The target is a bacterial heme-binding protein, or possibly one domain of it.

Target sequence: MLDYKTLGLEEAQRVIDAVIAYAREIDHPGIAVCVVDKGGEIIALARMDGKAARFTRAAHRKAYTGAIFERDTKGVIKFWDGQAKQGHRGPTDWNDTMITTLPGGYVVCHGKDVVGGVGVAGGNQQFSDEAFAELAIEALGEGFRHRVDWEQGR

The binder is an 89-residue minibinder with this starting sequence: SLNRKVKVKKGDYTVTLLPAEINVVRARILSKDGKRLNGLVHVTPQGFYFFDANKGKIVRVSKEELEKGKLEDPLVDAVREAVKELLSN

Folding the sequences together gives this model.
């Protein structure tokens, strides 16, 4: 039997509330935000009114990818490039349509534990998807962080 | 692009600003009594926003306040001094 840590509903709600409150405070056109648990399953998902429906799925895919690859989505490009050099075809071979390398997905860590992921879609030049994800990490509180690449000895 | 670390001491606070994303820096704050406070600063042409992670509050500081004012909240004023230093170069 294996014990593991994961984000829960209270953490997910804190992220959703902070991110949406900030988008409203700066008069942002709107975003979608998703929080997933350690297994990549949705805990909470929100899309601001007037934002196109496709952003909901994009936010989910970014959060999922961060949790499953245990690194931010922009770090998955580097992983994929290394796999391609070895002749692997990446996500197509794995048949997982949830994987994305688009910026705006953060792995969520607490200390050295991977506990889930957060994804944001619909950011702009004023406040990017990754800026919203930074805010999400800060809203989680002390001990929470993200990372671009895999960390040895974790 | 705010690609440098800044450390400022004002009143009872030492504020360190660390790069995060474009126009966004992490705030790491040490009070004189040893308490650690965290937040995020978003710099705009009109001033900045400070997300106080400990209170869960967003504080807006106008460009006028950033350049000229001493703010009544000592924590927000210490953050303002750090942002002013960040933007001075």
């Amino acid at each position: 039997m294996l014990d593991y840590k994961t984000l829960g509903l209270e953490e997910a709600q804190r992220v959703i509330d902070a991110v949406i409150a900030y988008a409203r405070e700066i008069d942002h056109p709107g975003i979608a935000v998703c929080v997933v648990d350690k297994g990549g399953e949705i805990i909470a998902l929100a899309r601001m009114d007037g934002k196109a429906a496709r952003f909901t799925r994009a936010a989910h895919r970014k959060a999922y990818t961060g949790a499953i690859f245990e690194r931010d989505t922009k770090g998955v490009i580097k992983f994929w490039d290394g796999q391609a050099k070895q002749g692997h075809r990446g996500p197509t071979d794995w048949n997982d349509t949830m994987i994305t390398t688009l910026p705006g997905g953060y792995v969520v860590c607490h200390g050295k534990d991977v506990v889930g992921g957060v994804g944001v879609a619909g950011g702009n030049q004023q406040f990017s998807d990754e800026a919203f994800a930074e805010l999400a990490i800060e809203a989680l509180g002390e001990g929470f962080r993200h990372r671009v690449d895999w960390e040895q000895g974790r | 692009s705010l690609n440098r670390k800044v450390k400022v001491k004002k009143g009872d606070y030492t504020v360190t600003l660390l790069p995060a994303e474009i126009n966004v820096v992490r705030a790491r704050i040490l009070s004189k009594d040893g308490k650690r406070l965290n937040g995020l600063v978003h710099v705009t042409p009109q001033g900045f926003y400070f997300f106080d992670a400990n209170k869960g509050k967003i504080v807006r500081v106008s460009k006028e306040e950033l350049e000229k004012g001493k703010l009544e909240d000592p924590l927000v004023d210490a953050v303002r001094e750090a942002v002013k230093e960040l933007l001075s170069n």

The site spans two helical stretches of the target, one bearing R14, A18, Y22 and E25, the other the acidic E130, E134 and E138 alongside L135 and A139. Strand residue Y106 and loop residues such as Q126, F127 and E142 border them, and the binder faces this surface with its β-strands. All complexes described here are computer models, and the outcomes drawn from them are predictions, not measurements. Each variant is compared with the working design, the best obtained up to that point. Substitutions always refer to the binder.

## Variant N38Q

The predicted verdict on N38Q is improved binding. On binder strand 4, N38 only grazes the target's E138 and E142. Glutamine, one methylene longer, hydrogen-bonds to E138 and the E142 backbone and packs against E138 and G141. The extra reach probably brings its amide within bonding range, although contacts also shift around binder strand 2, where E21 loses a hydrogen bond to target Y106. N38Q enters the working design.

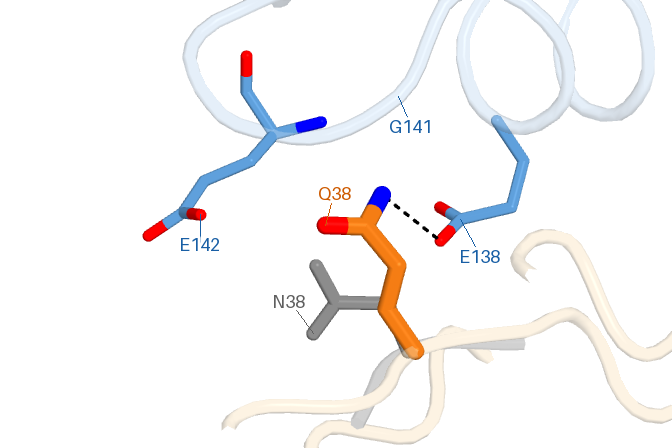
N38Q beside target E138, G141 and E142, with the old side chain gray, the new one orange and target residues blue. Here and below, any dashes link polar atoms that lie close in one sampled model; the text counts only contacts that most of the models share.

## Variant H42W

With H42W, the modeled association is strongly disfavored relative to the working design. H42, on strand 4, packs against target Y22 and F127 and hydrogen-bonds to Y22 and the Q126 backbone. Tryptophan keeps the packing but makes neither bond, suggesting that this spot needs the compact, polar imidazole more than additional aromatic surface. H42 stays.

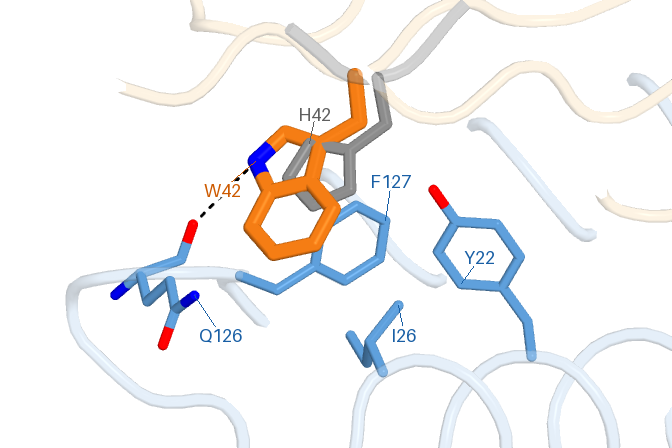
H42W with target Y22, I26, Q126 and F127.

## Variant A27L

Edited by A27L, the binder is predicted to bind far less strongly. A27, on strand 3, has only marginal contact with target E138, and the leucine variant yields no reliable pose. The contacts do not explain the loss, though a larger side chain might disturb the binder's own packing. Alanine is retained.

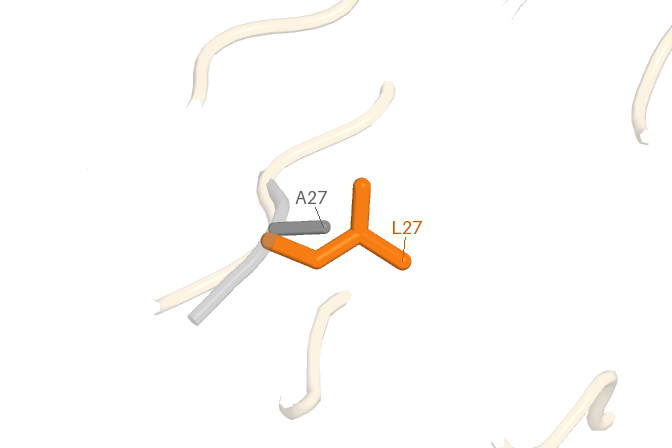
A27L, overlaid on the working design's pose.

## Variant Y49H with G56M

Together, Y49H and G56M are computed to be affinity-enhancing. On strand 5, Y49 lies against target Y22, E25 and I26; histidine touches only Y22 but adds a hydrogen bond to it. On strand 6, G56 has no consistent contact, whereas methionine reaches target R14 and A139, its flexible, nonpolar chain suiting the alanine and the aliphatic stem of the arginine. Either change could account for the gain, and both are carried forward.

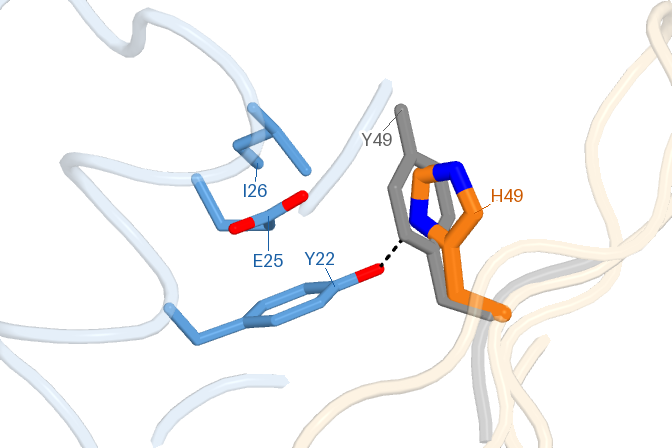
Y49H with target Y22, E25 and I26.

## Variant I58T

Should the binder carry I58T, its affinity is expected to rise. I58, on strand 6, packs against target Y22 and E25, while threonine keeps only Y22. A smaller, more polar side chain may be easier to accommodate near the E25 carboxylate. The effect could also be indirect, since binder A20 regains contact with target E134 and binder E21 recovers its bond to Y106. The working design adopts I58T.

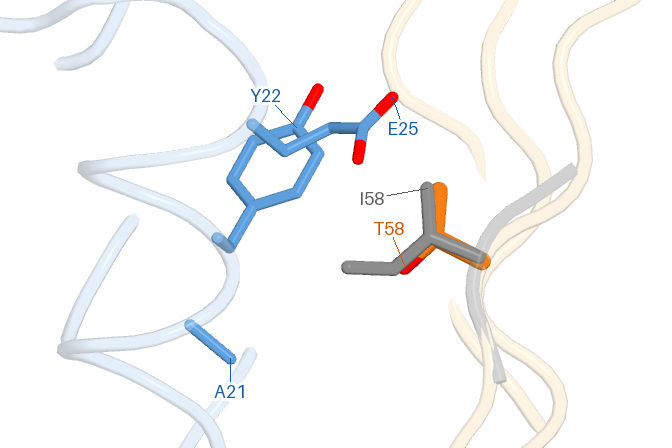
I58T with target A21, Y22 and E25.

## Variant A20H

In a word, the prediction for A20H is worse. A20, on strand 2, rests against target E134. Histidine preserves that contact and adds a hydrogen bond, but the neighboring binder residue E21 loses its bond to Y106 and its packing on E130. The larger side chain may gain its own interaction at its neighbor's expense. A20 is kept.

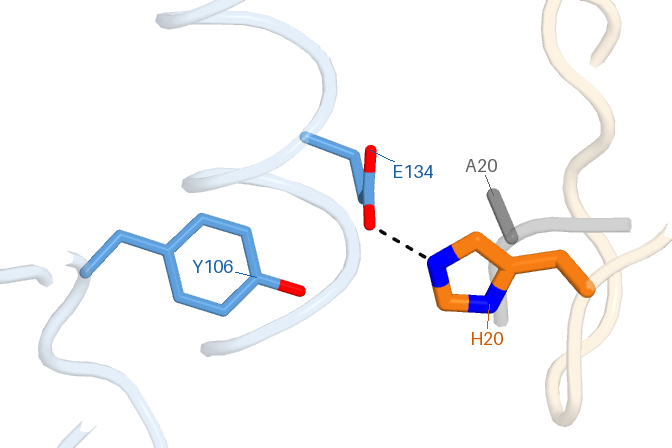
A20H with target Y106 and E134.

## Variant R26N

For R26N, the computed verdict is essentially unchanged binding. R26, on strand 3, forms a salt bridge with target E134, hydrogen-bonds to H146 and packs on E138. Asparagine gives up the salt bridge and H146 but hydrogen-bonds to both glutamates, so a neutral donor appears able to replace the charge here. With no clear gain, R26 remains.

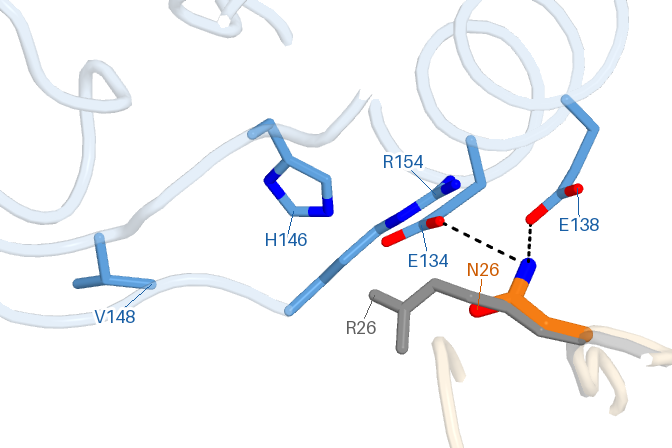
R26N with target E134, E138 and H146.

## Variant E21P

For the binder carrying E21P, association is predicted to be heavily disfavored. E21, on strand 2, hydrogen-bonds to target Y106 and packs on E130, despite lying near the like charges of E130 and E134. Proline would remove that repulsion, yet no credible complex emerges. It lacks both the carboxylate and a backbone NH, and may distort the strand. The substitution is dropped.

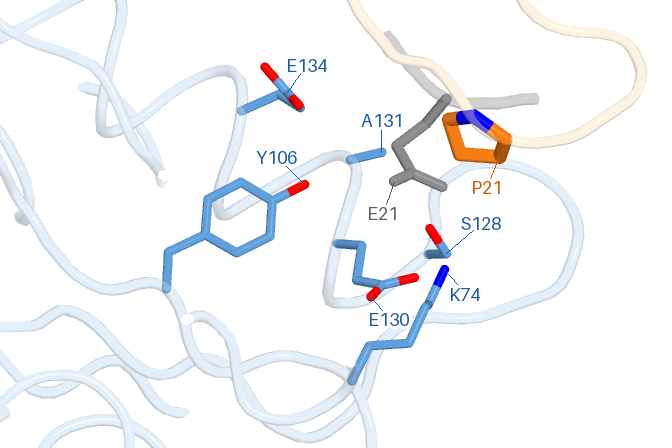
E21P, overlaid on the working design's pose, with target K74, Y106, E130 and E134.

## Variant A20K

With A20K, the binder is expected to bind less strongly. Where alanine simply touches target E134, lysine adds a salt bridge to it and a hydrogen bond to H146. However, binder R26 loses its own bond to H146, and E21 again loses Y106 and its packing on E130. As with histidine, a larger residue seems to displace existing interactions, even when its charge complements the target. Alanine stays.

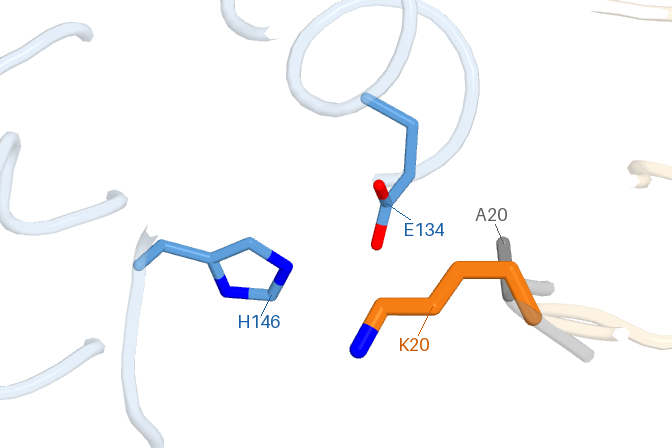
A20K with target E134 and H146.

## Variant R60F

R60F is classed as affinity-neutral in the models. R60, on strand 6, forms a salt bridge with target E25 and a hydrogen bond to its backbone; phenylalanine merely brushes that residue. Meanwhile, binder H49 exchanges its hydrogen bond to Y22 for packing on I26. The salt bridge appears dispensable, perhaps because water competes for it, but the working design keeps R60.

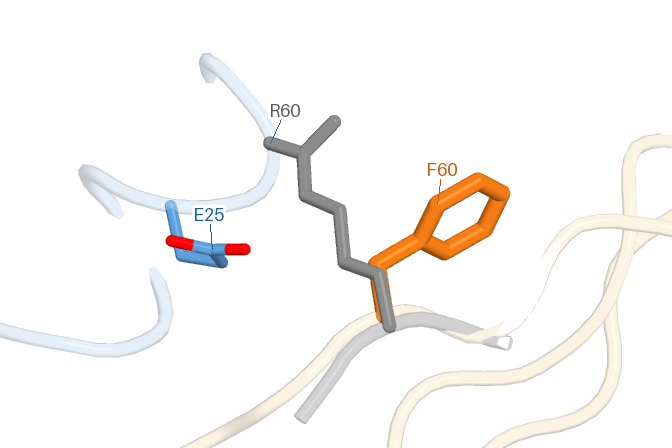
R60F with target E25.

## Variant G39R with M56W

Should the binder carry G39R and M56W, its predicted affinity falls sharply. G39, on strand 4, scarcely meets target E138, while M56 packs against R14, A18 and A139. The variant has no dependable pose from which to read new contacts. Both substitutions add bulk, so crowding is plausible, but this pair alone cannot show where. Neither is adopted.

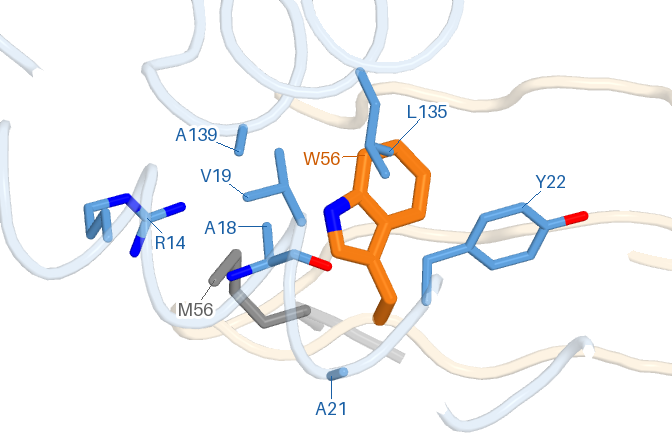
M56W, overlaid on the working design's pose, with target R14, A18, L135 and A139.

## Variant A53G

Summed up briefly, A53G is predicted to be much worse. A53 lies in a binder loop and hydrogen-bonds through its backbone to target R14. Glycine has the same backbone groups, yet the variant finds no convincing pose. Its greater flexibility may loosen the loop that presents this bond. A53 is retained.

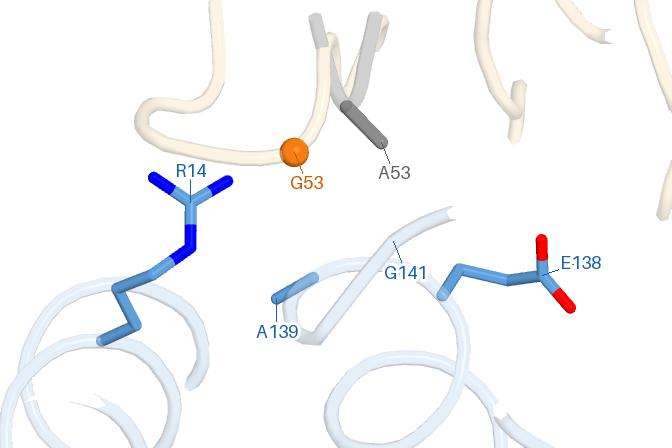
A53G, overlaid on the working design's pose, with target R14, E138, A139 and G141.

## Variant R28A

The modeled verdict on R28A is greatly reduced binding. R28, on strand 3, forms a salt bridge with target E138. Alanine has neither the reach nor the charge to do so, and the variant cannot be placed reliably on the target. This ion pair seems to matter much more than those at binder positions 26 and 60. R28 stays.

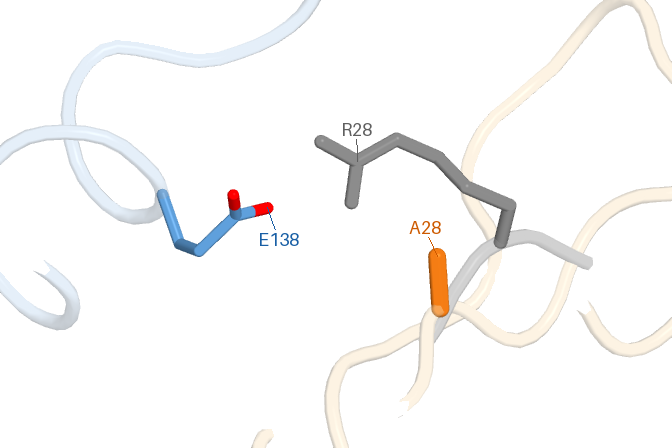
R28A, overlaid on the working design's pose, with target E138.

## Variant Q38E with R60N

With Q38E and R60N, the computed association is far less favorable than for the working design. Q38 hydrogen-bonds to the target's E138 side chain and the backbone of E138, G141 and E142. Glutamate loses these bonds and, while touching E142, sets a negative charge near E138. N60 replaces the arginine's interactions with a hydrogen bond to E25. Since R60F is tolerated, Q38E is the likelier cause, although it is not tested alone. Both are discarded.

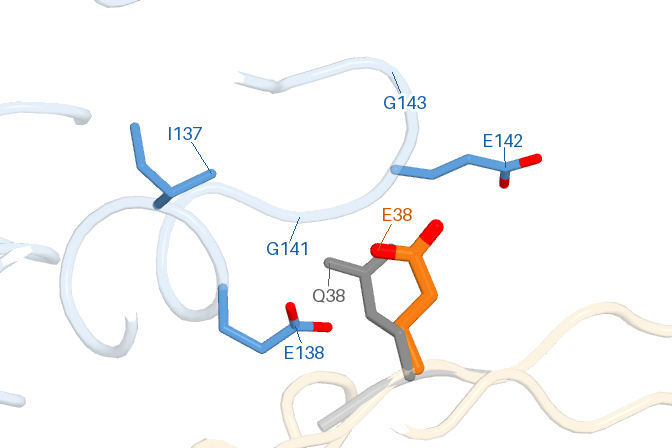
Q38E with target E138, G141 and E142.

## Variant M56W

Edited by M56W alone, the binder is predicted to bind less strongly. Tryptophan keeps methionine's contacts with target R14, A18 and A139 and adds D17, but binder A20 loses E134 and E21 loses its bond to Y106. The rigid indole may shift the binder where methionine adapts. The loss is smaller than with G39R included, implying that the arginine adds a penalty in that pair. M56 remains.

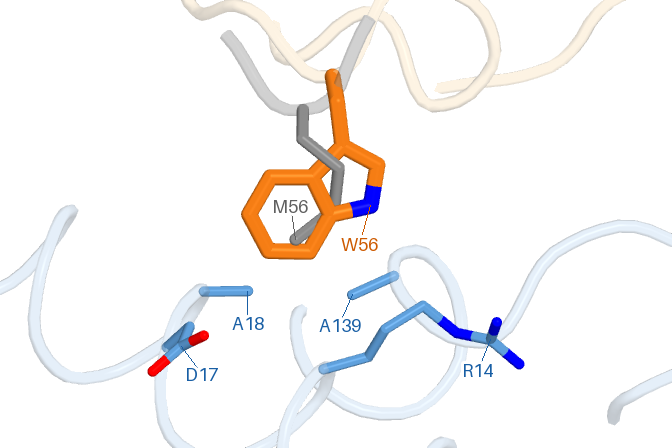
M56W with target R14, D17, A18 and A139.

## Variant R28Q with R60Y

The pair R28Q and R60Y is predicted to be strongly affinity-reducing. The arginines' salt bridges to target E138 and E25 both disappear, and neither replacement makes a lasting contact. Given the results for R28A and R60F, the lost charge at position 28 probably dominates, though the pair does not isolate it. Both arginines are kept.

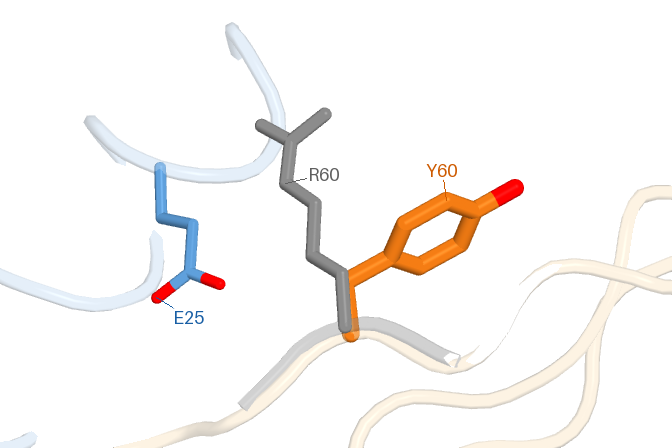
R60Y with target E25.

## What the target asks of a binder

The best design overall carries N38Q, Y49H, G56M and I58T. It has a confidently modeled interface and is predicted to bind far better than the starting design.

Final sequence: SLNRKVKVKKGDYTVTLLPAEINVVRARILSKDGKRLQGLVHVTPQGFHFFDANKMKTVRVSKEELEKGKLEDPLVDAVREAVKELLSN

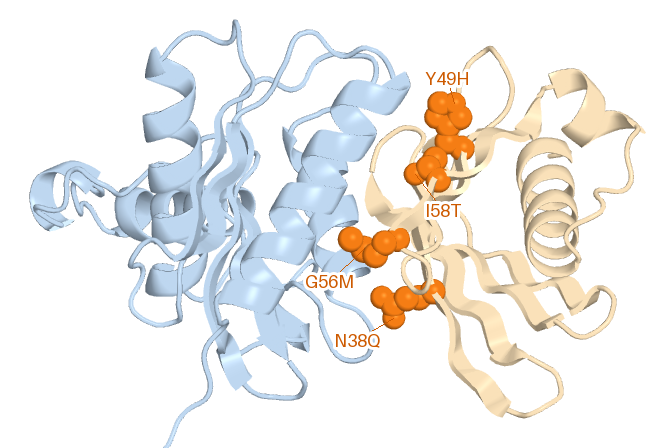
The final complex, with the target pale blue, the binder pale orange and side chains that differ from the start shown as orange spheres.

The predictions favor a binder that meets target E138 with arginine at position 28 and glutamine at 38. Around target Y22, they favor histidine at 42 and threonine at 58. Histidine at 49 and flexible methionine at 56 are favored as a pair, the latter covering target R14, A18 and A139. Binder L40 and F51, never varied, supply nonpolar packing around L135. Positions 26 and 60 are more forgiving, accepting asparagine and phenylalanine respectively.

The models argue against enlarging A20 or A27, placing tryptophan at 42 or 56, and introducing proline at 21 or glycine at 53. Removing the charge at 28 is also disfavored, as, less certainly, are glutamate at 38 and arginine at 39. On this acidic surface, a new hydrogen bond or salt bridge does not by itself improve predicted binding; its value appears to depend on what happens to the interactions around it.